Biochemist: What surface of the target does the binder cover?

Structural biologist: A patch of helix and adjoining loop on acyl carrier protein from Pseudomonadota, mixing hydrophobic, polar and charged side chains. Every structure and binding effect we discuss is computed, not measured.

Biochemist: The target sequence is: MKAEQSEVVKIIHDANTQIDFDKLSPEIYLRDIGADSLDMMTILLGLQDKYGIEIPDEAVEKLNSVAAICDFINNT

The starting nanobody is: QVQLVESGGGLVQPGRSLRLSCAASGYKGKIHEIAWYRQAPGKQRELVASIIGKVFTSYADSVKGRFTISRDNGKNTVYLQMNSLKPEDTAVYYCNVDDTPYWGQGTQVTVSS

Predicted starting complex, target first:
Amino acid sequence: MKAEQSEVVKIIHDANTQIDFDKLSPEIYLRDIGADSLDMMTILLGLQDKYGIEIPDEAVEKLNSVAAICDFINNT
Amino acid sequence: QVQLVESGGGLVQPGRSLRLSCAASGYKGKIHEIAWYRQAPGKQRELVASIIGKVFTSYADSVKGRFTISRDNGKNTVYLQMNSLKPEDTAVYYCNVDDTPYWGQGTQVTVSS
Repeated sequence: MKAEQSEVVKIIHDANTQIDFDKLSPEIYLRDIGADSLDMMTILLGLQDKYGIEIPDEAVEKLNSVAAICDFINNT
Repeated sequence: QVQLVESGGGLVQPGRSLRLSCAASGYKGKIHEIAWYRQAPGKQRELVASIIGKVFTSYADSVKGRFTISRDNGKNTVYLQMNSLKPEDTAVYYCNVDDTPYWGQGTQVTVSS
């Protein structure tokens, strides 16, 4: 399965987060533009549902940006 | 209340170009996603293109490489540049913001010899 950045951003948007999307770029840390821990968990659940994957707890720390999320999904 | 006004449609020959505009007003807060949909007679409305924030664009496979969505800086105005138009692009085109249930009247695009 290949995840595109725009697909991941749509999941982040649909998670109804308080992220400033005008500041969003592939490498920016989501927490640096307004994501809190609840937002991150909501995003991760959306990713698991969209891509049919299970994200182990130890991988959660790696999923800090759009680019990192795409890399994780594409290398799993 | 959100109001959406689409414009820029028309009748054109295949291979020509059109530029659609969408103006959104009455939205509380910042609009994060703007999308273009189209609906041909007898078909369901389909997503054509979307932009989230400033840089994250997405396109239906049928329009990739021909259509470009863009957003005016500092405004809630979005454009759809449609190049190399084909008869199958004939439809009423609608914009939508943040997946709200509010729709404008749309703008008709007809591509015909």

Numbering runs sequentially along each chain, without an antibody scheme. The first round makes Ile52→Leu and Ser58→Arg in the binder's CDR2.

Structural biologist: The pair is disfavored by the calculation. Neither design is placed reliably on the target, so contacts offer no explanation. The start remains the incumbent, our best design so far.

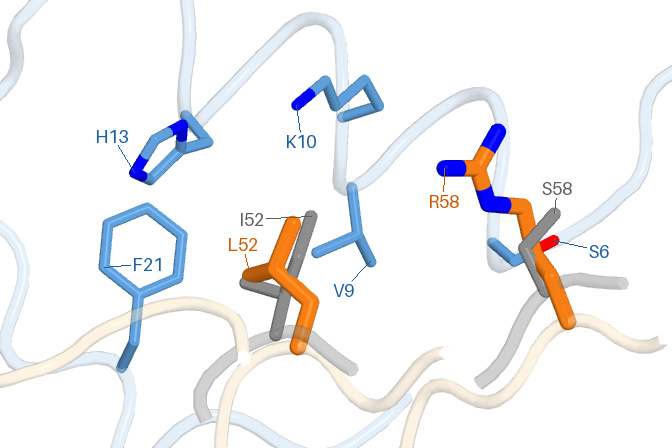
Ile52→Leu and Ser58→Arg with target Ser6, Val9, Lys10, His13 and Phe21, showing old side chains in gray, new ones in orange and target residues in blue. In every panel, a dashed line is a polar contact in that particular model; the text follows the consensus of the predictions, so the two can differ.

Biochemist: What about Lys54→Arg with Thr57→Asp, also in CDR2?

Structural biologist: Computed binding goes up, and both are carried forward. A credible binding mode appears, with Arg54 against the target's Asp22 and Asp57 grazing its Ser6. Arginine plausibly suits that acidic neighbor, but this round cannot divide the credit.

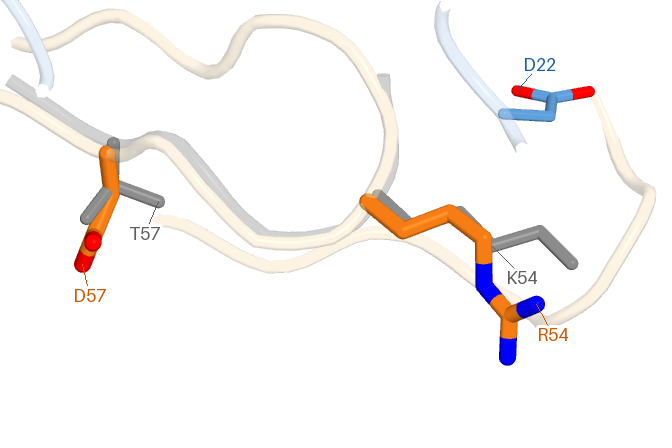
Lys54→Arg and Thr57→Asp, with target Asp22.

Biochemist: Next is Arg54→Pro.

Structural biologist: It comes out behind in the prediction. Arg54 rests on the target's Asp22, whereas with proline the placement becomes uncertain. Proline lacks the reach and hydrogen-bond donors, and may also constrain the loop.

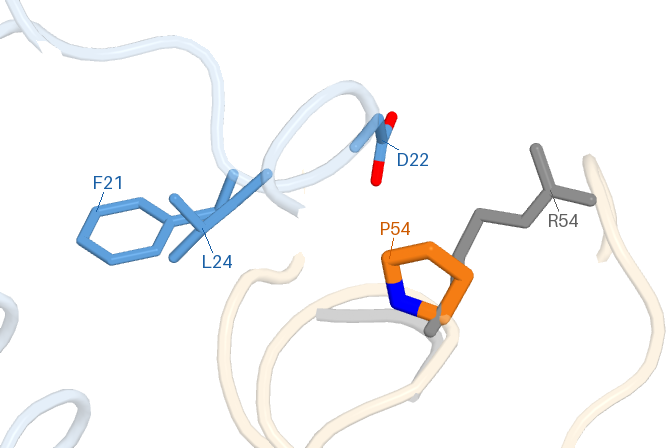
Arg54→Pro, with target Phe21, Asp22 and Leu24.

Biochemist: And Glu33→Asp, in CDR1?

Structural biologist: That is predicted to be very damaging. Glu33 lies along the target's Lys10 and forms a salt bridge with it; with aspartate, no dependable complex emerges. The charge is unchanged, so the shorter reach is the likely problem.

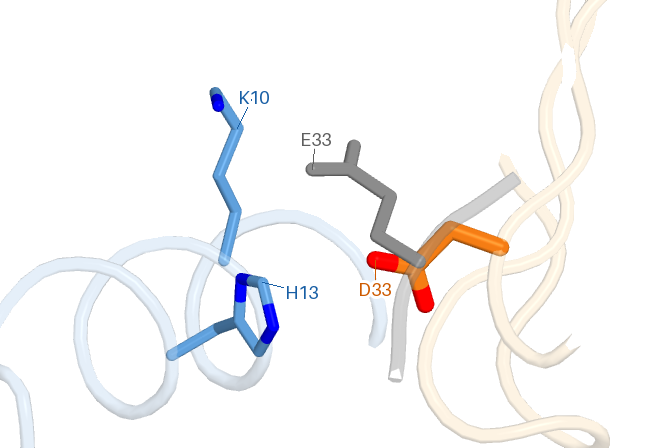
Glu33→Asp, with target Lys10 and His13.

Biochemist: How does Phe56→Val fare in CDR2?

Structural biologist: It is a far poorer predicted binder. Phe56 nestles among the target's Gln5, Val9, Leu24, Ser25 and Pro26, spanning helix and loop. Valine is presumably too small to fill that space, and the binder loses its defined position.

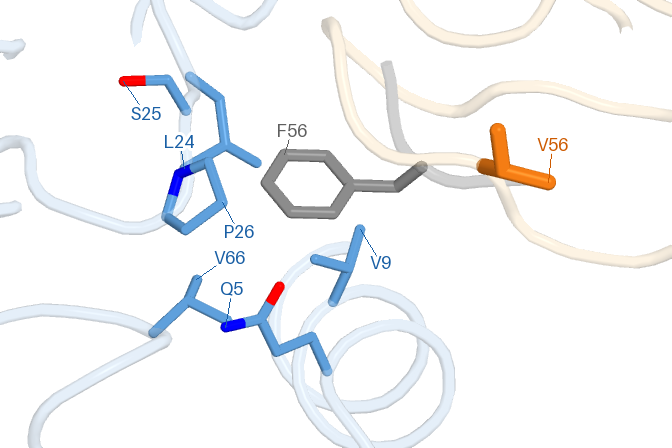
Phe56→Val, with target Gln5, Val9, Leu24, Ser25, Pro26 and Val66.

Biochemist: Over in CDR3, what does Asp98→Glu do?

Structural biologist: It is predicted to be advantageous, and joins the incumbent. Both acids hydrogen-bond to the target's His13. The extra methylene may allow a more comfortable geometry, though the contact itself looks the same.

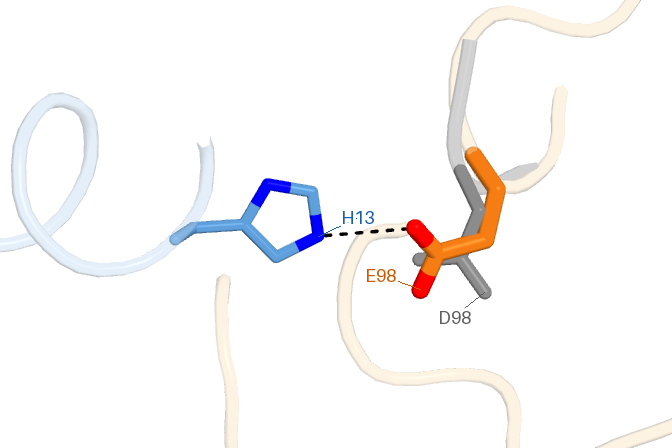
Asp98→Glu, with target His13.

Biochemist: Then Val55→Ile, in CDR2.

Structural biologist: The calculation favors it, so it stays. Valine brushes the target's Leu24 and Ser25, and isoleucine also reaches Pro26. Covering more of the loop may help, although these contacts are light and the binder's Phe56 loses one with target Val66.

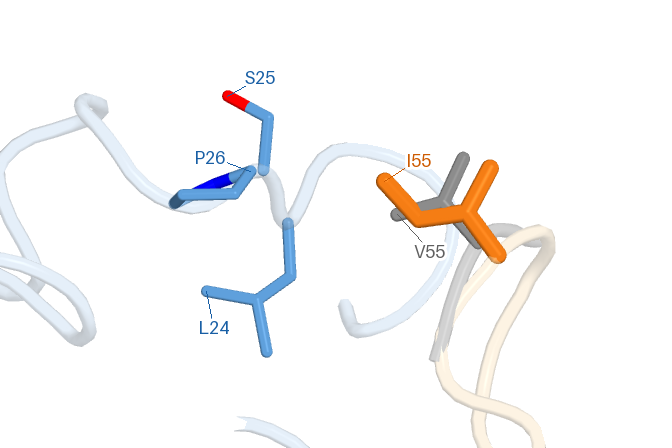
Val55→Ile, with target Leu24, Ser25 and Pro26.

Biochemist: What happens with His32→Arg in CDR1?

Structural biologist: It is predicted to be tolerated, without a gain, so the incumbent keeps histidine. Both residues lean on the target's Phe21. Arginine adds contact with target His13, as does the binder's Glu98, but more contact brings no evident benefit here.

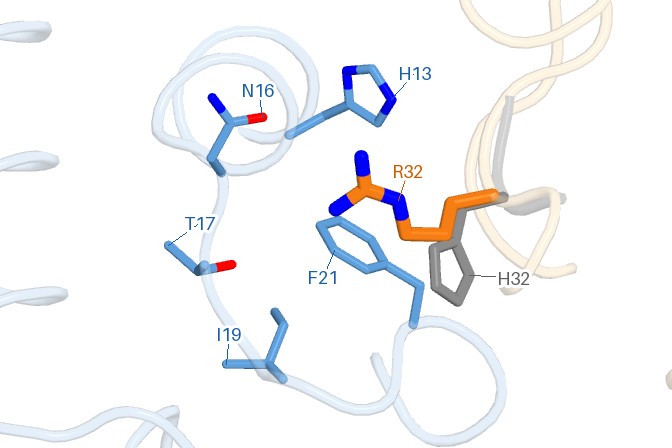
His32→Arg, with target His13, Asn16, Thr17, Ile19 and Phe21.

Biochemist: And Asp99→Glu in CDR3?

Structural biologist: Computed binding stays about level, and Asp99 is retained. Either acid forms a salt bridge with the target's Lys10 while sitting near the like charge of its Asp14. Lengthening seems to leave that balance intact.

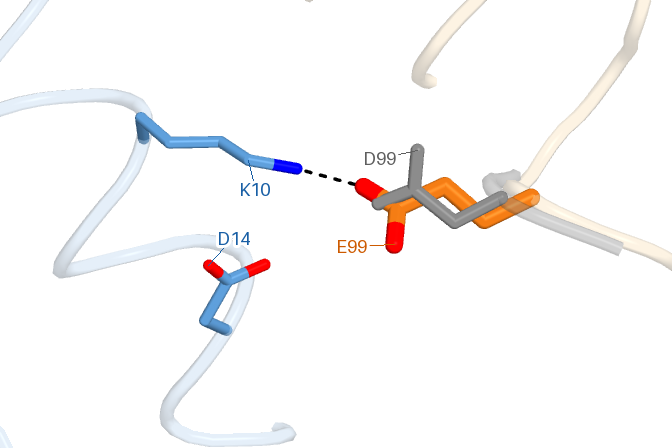
Asp99→Glu, with target Lys10 and Asp14.

Biochemist: The next round combines Glu33→Met and Glu98→Ser.

Structural biologist: Together they come out behind in the prediction. Met33 still lies against the target's Lys10 and His13, but gives up both the salt bridge and the unfavorable charge pairing with Asp14. Ser98 loses the hydrogen bond to His13 and finds no lasting partner. Either edit could be responsible.

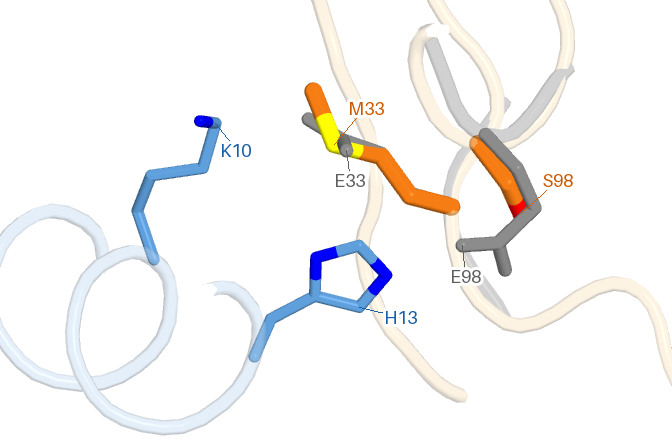
Glu33→Met and Glu98→Ser, with target Lys10 and His13.

Biochemist: What about Ile52→Asn with Phe56→Ile?

Structural biologist: Computed binding goes down sharply, and the arrangement of the complex becomes uncertain. Ile52 normally sits against the target's Val9, Lys10, His13 and Phe21, with Phe56 sharing Val9. Making one polar and the other smaller probably undermines this hydrophobic center, though their effects cannot be separated.

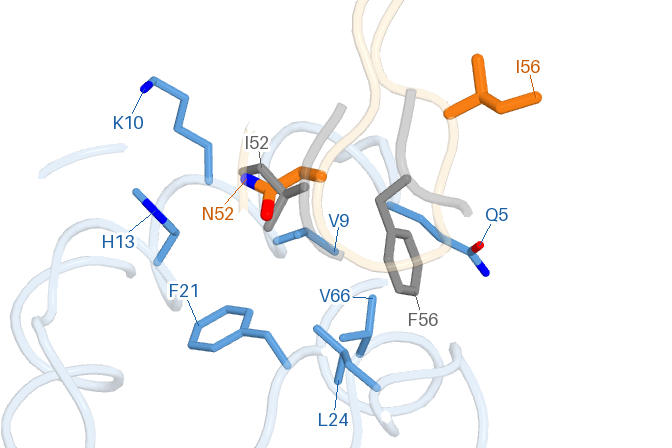
Ile52→Asn and Phe56→Ile, with target Gln5, Val9, Lys10, His13, Phe21, Leu24 and Val66.

Biochemist: Now Arg54→Lys together with Glu98→Asp.

Structural biologist: The pair is strongly disfavored by the calculation. In the incumbent, Arg54 hydrogen-bonds to the backbone of target Asp22; lysine touches that residue but misses the bond. Asp98 keeps its bond to target His13, yet undoes an earlier predicted gain, so lysine cannot take all the blame.

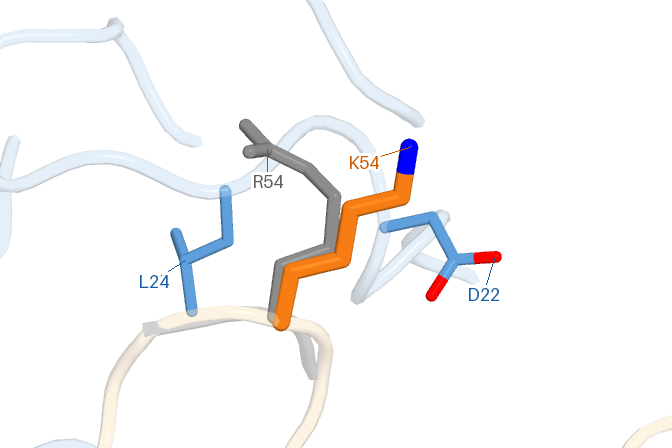
Arg54→Lys, with target Asp22 and Leu24.

Biochemist: And Phe56→Tyr, again with Glu98→Asp?

Structural biologist: This is a much poorer predicted binder. Tyr56 keeps the target's Gln5, Val9 and Leu24 but loses Ser25 and Pro26. Asp98 now only skims target His13, and the binder's Glu33 no longer lies snugly along Lys10. The hydroxyl may displace the ring, but the accompanying edit clouds that inference.

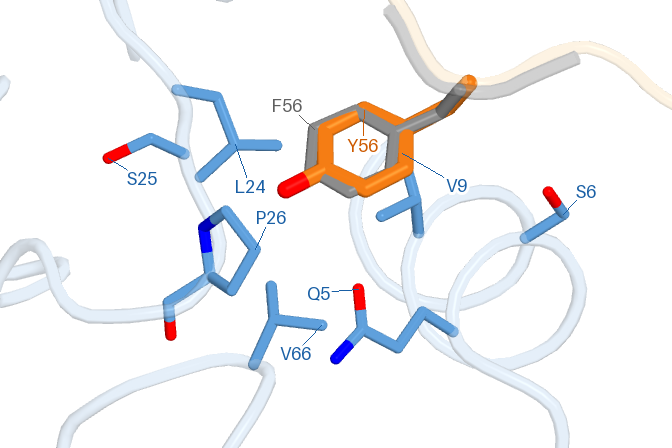
Phe56→Tyr, with target Gln5, Ser6, Val9, Leu24, Ser25, Pro26 and Val66.

Biochemist: How does Ile52→Trp do?

Structural biologist: It comes out far behind in the prediction. Isoleucine's fit against the target's Val9, Lys10, His13 and Phe21 gives way to an unreliable placement. The indole is probably too bulky for this central spot.

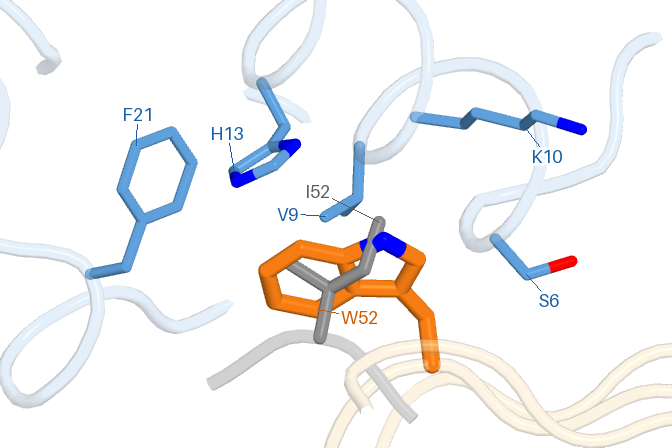
Ile52→Trp, with target Ser6, Val9, Lys10, His13 and Phe21.

Biochemist: Back in CDR1, we have His32→Asp.

Structural biologist: That is a better predicted binder and becomes the incumbent. Aspartate keeps histidine's contact with the target's Phe21 but brings a negative charge near its Asp22, ordinarily a liability. The contacts do not explain the gain.

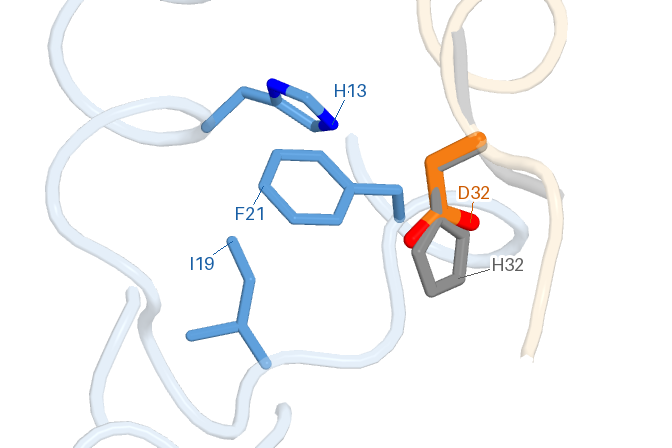
His32→Asp, with target His13, Ile19 and Phe21.

Biochemist: What does Glu98→Asn do?

Structural biologist: Computed binding goes down. The hydrogen bond to the target's His13 fades to a glancing touch, and the binder's Glu33 loses its packing against Lys10 and His13. Binder Asp32 is no longer near target Asp22, but any relief is insufficient. A shorter, neutral side chain seems to hold His13 less well.

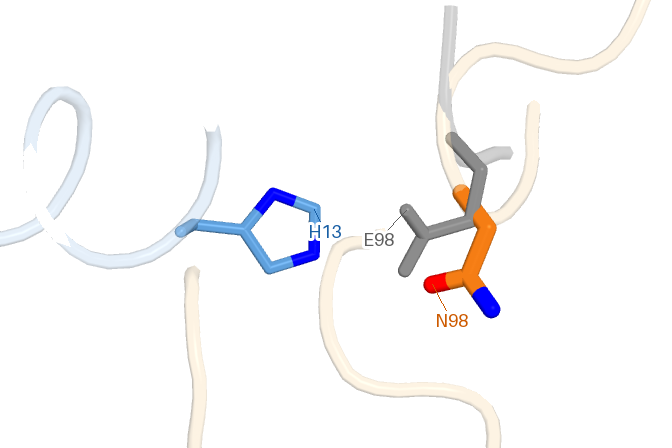
Glu98→Asn, with target His13.

Biochemist: And Gly53→Glu, in CDR2?

Structural biologist: It is predicted to be severely damaging. Glycine just brushes the target's Phe21 and Asp22, while glutamate presses on Val9 and Phe21. The binder's Ile52 and Phe56 gain target Ser6, and Arg54 bonds to the Phe21 backbone, but binder Asp32 leaves Phe21 and Asp22, and Glu33 leaves His13. A charged side chain wedged against hydrophobic ones likely shifts the whole fit.

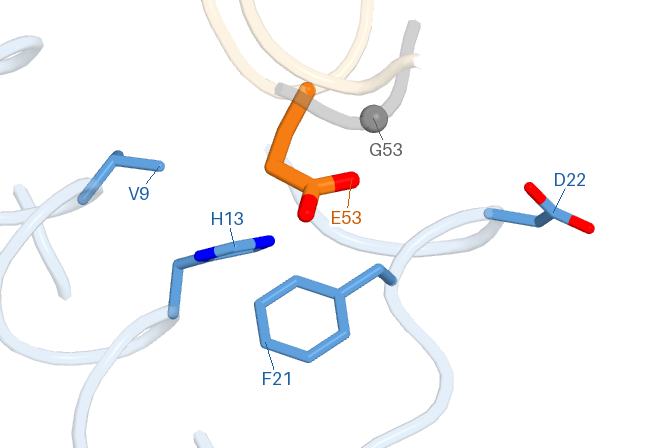
Gly53→Glu, with target Val9, His13, Phe21 and Asp22.

Biochemist: What about Ile52→Leu, this time alone?

Structural biologist: The calculation disfavors it. Leucine meets the same target residues, Val9, Lys10, His13 and Phe21, but the binder's Glu33 loses contact with His13. Since the two side chains are isomers, the branching pattern appears to matter.

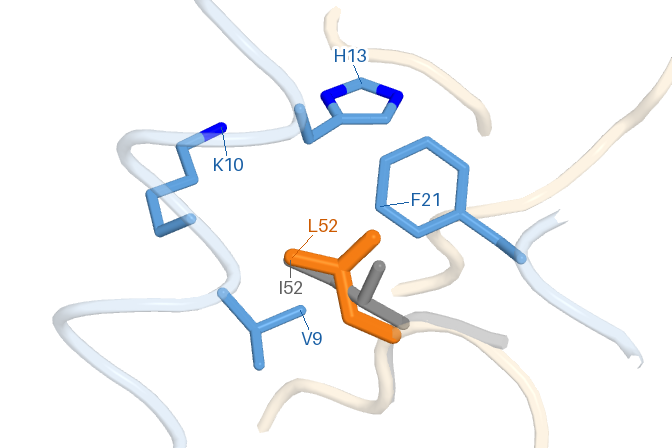
Ile52→Leu, with target Val9, Lys10, His13 and Phe21.

Biochemist: And Glu33→Tyr?

Structural biologist: It is predicted to be tolerated, roughly tying the incumbent, which keeps glutamate. Tyrosine still covers the target's Lys10 and His13, shedding both the salt bridge and the repulsion from Asp14. Given aspartate's result, reach seems more important here than charge. It also hints that serine at binder position 98 was the costlier half of the methionine round.

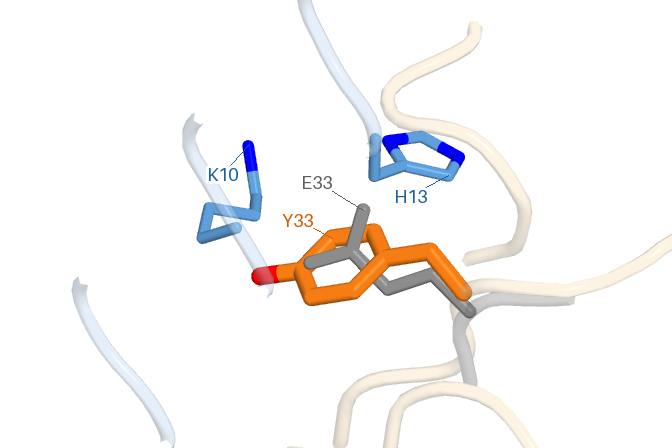
Glu33→Tyr, with target Lys10 and His13.

Biochemist: Which design is best overall?

Structural biologist: The one carrying His32→Asp, Lys54→Arg, Val55→Ile, Thr57→Asp and Asp98→Glu. It is a far better predicted binder than the start, with a confidently modelled interface.

Its sequence is: QVQLVESGGGLVQPGRSLRLSCAASGYKGKIDEIAWYRQAPGKQRELVASIIGRIFDSYADSVKGRFTISRDNGKNTVYLQMNSLKPEDTAVYYCNVEDTPYWGQGTQVTVSS

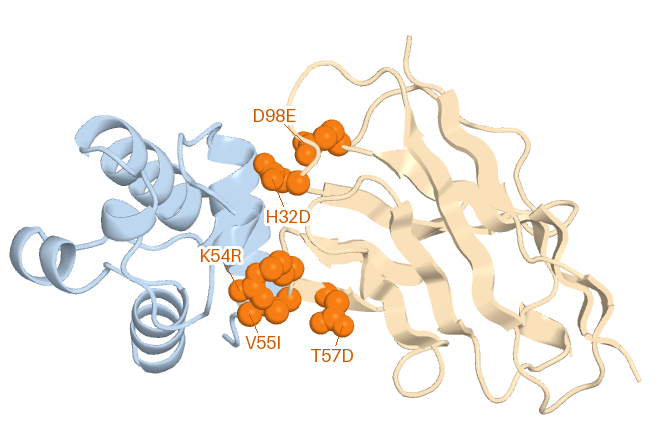
The final complex, with the target pale blue, the binder pale orange and side chains that differ from the start as orange spheres.

Biochemist: So what does this target want from a binder?

Structural biologist: The predictions favor a closely fitted hydrophobic center in CDR2: Ile52 against the target's Val9, Lys10, His13 and Phe21, and Phe56 reaching from Gln5 and Val9 to the Leu24–Pro26 loop. Beside them, they favor tiny Gly53 and an isoleucine at 55 resting on target Ser25.

Around that center, the binder's Arg54 bonds to the backbone of target Asp22, while its Lys30, never edited, forms a salt bridge with that residue. Target His13 is best met by glutamate at binder position 98, and target Lys10 by either acid at 99 plus a long side chain, glutamate or tyrosine, at 33. Aspartate is preferred at 32, for unclear reasons.

The predictions argue against enlarging or rebranching Ile52, shrinking Phe56, putting glutamate at 53 or proline at 54, and shortening the side chains at 33 or 98.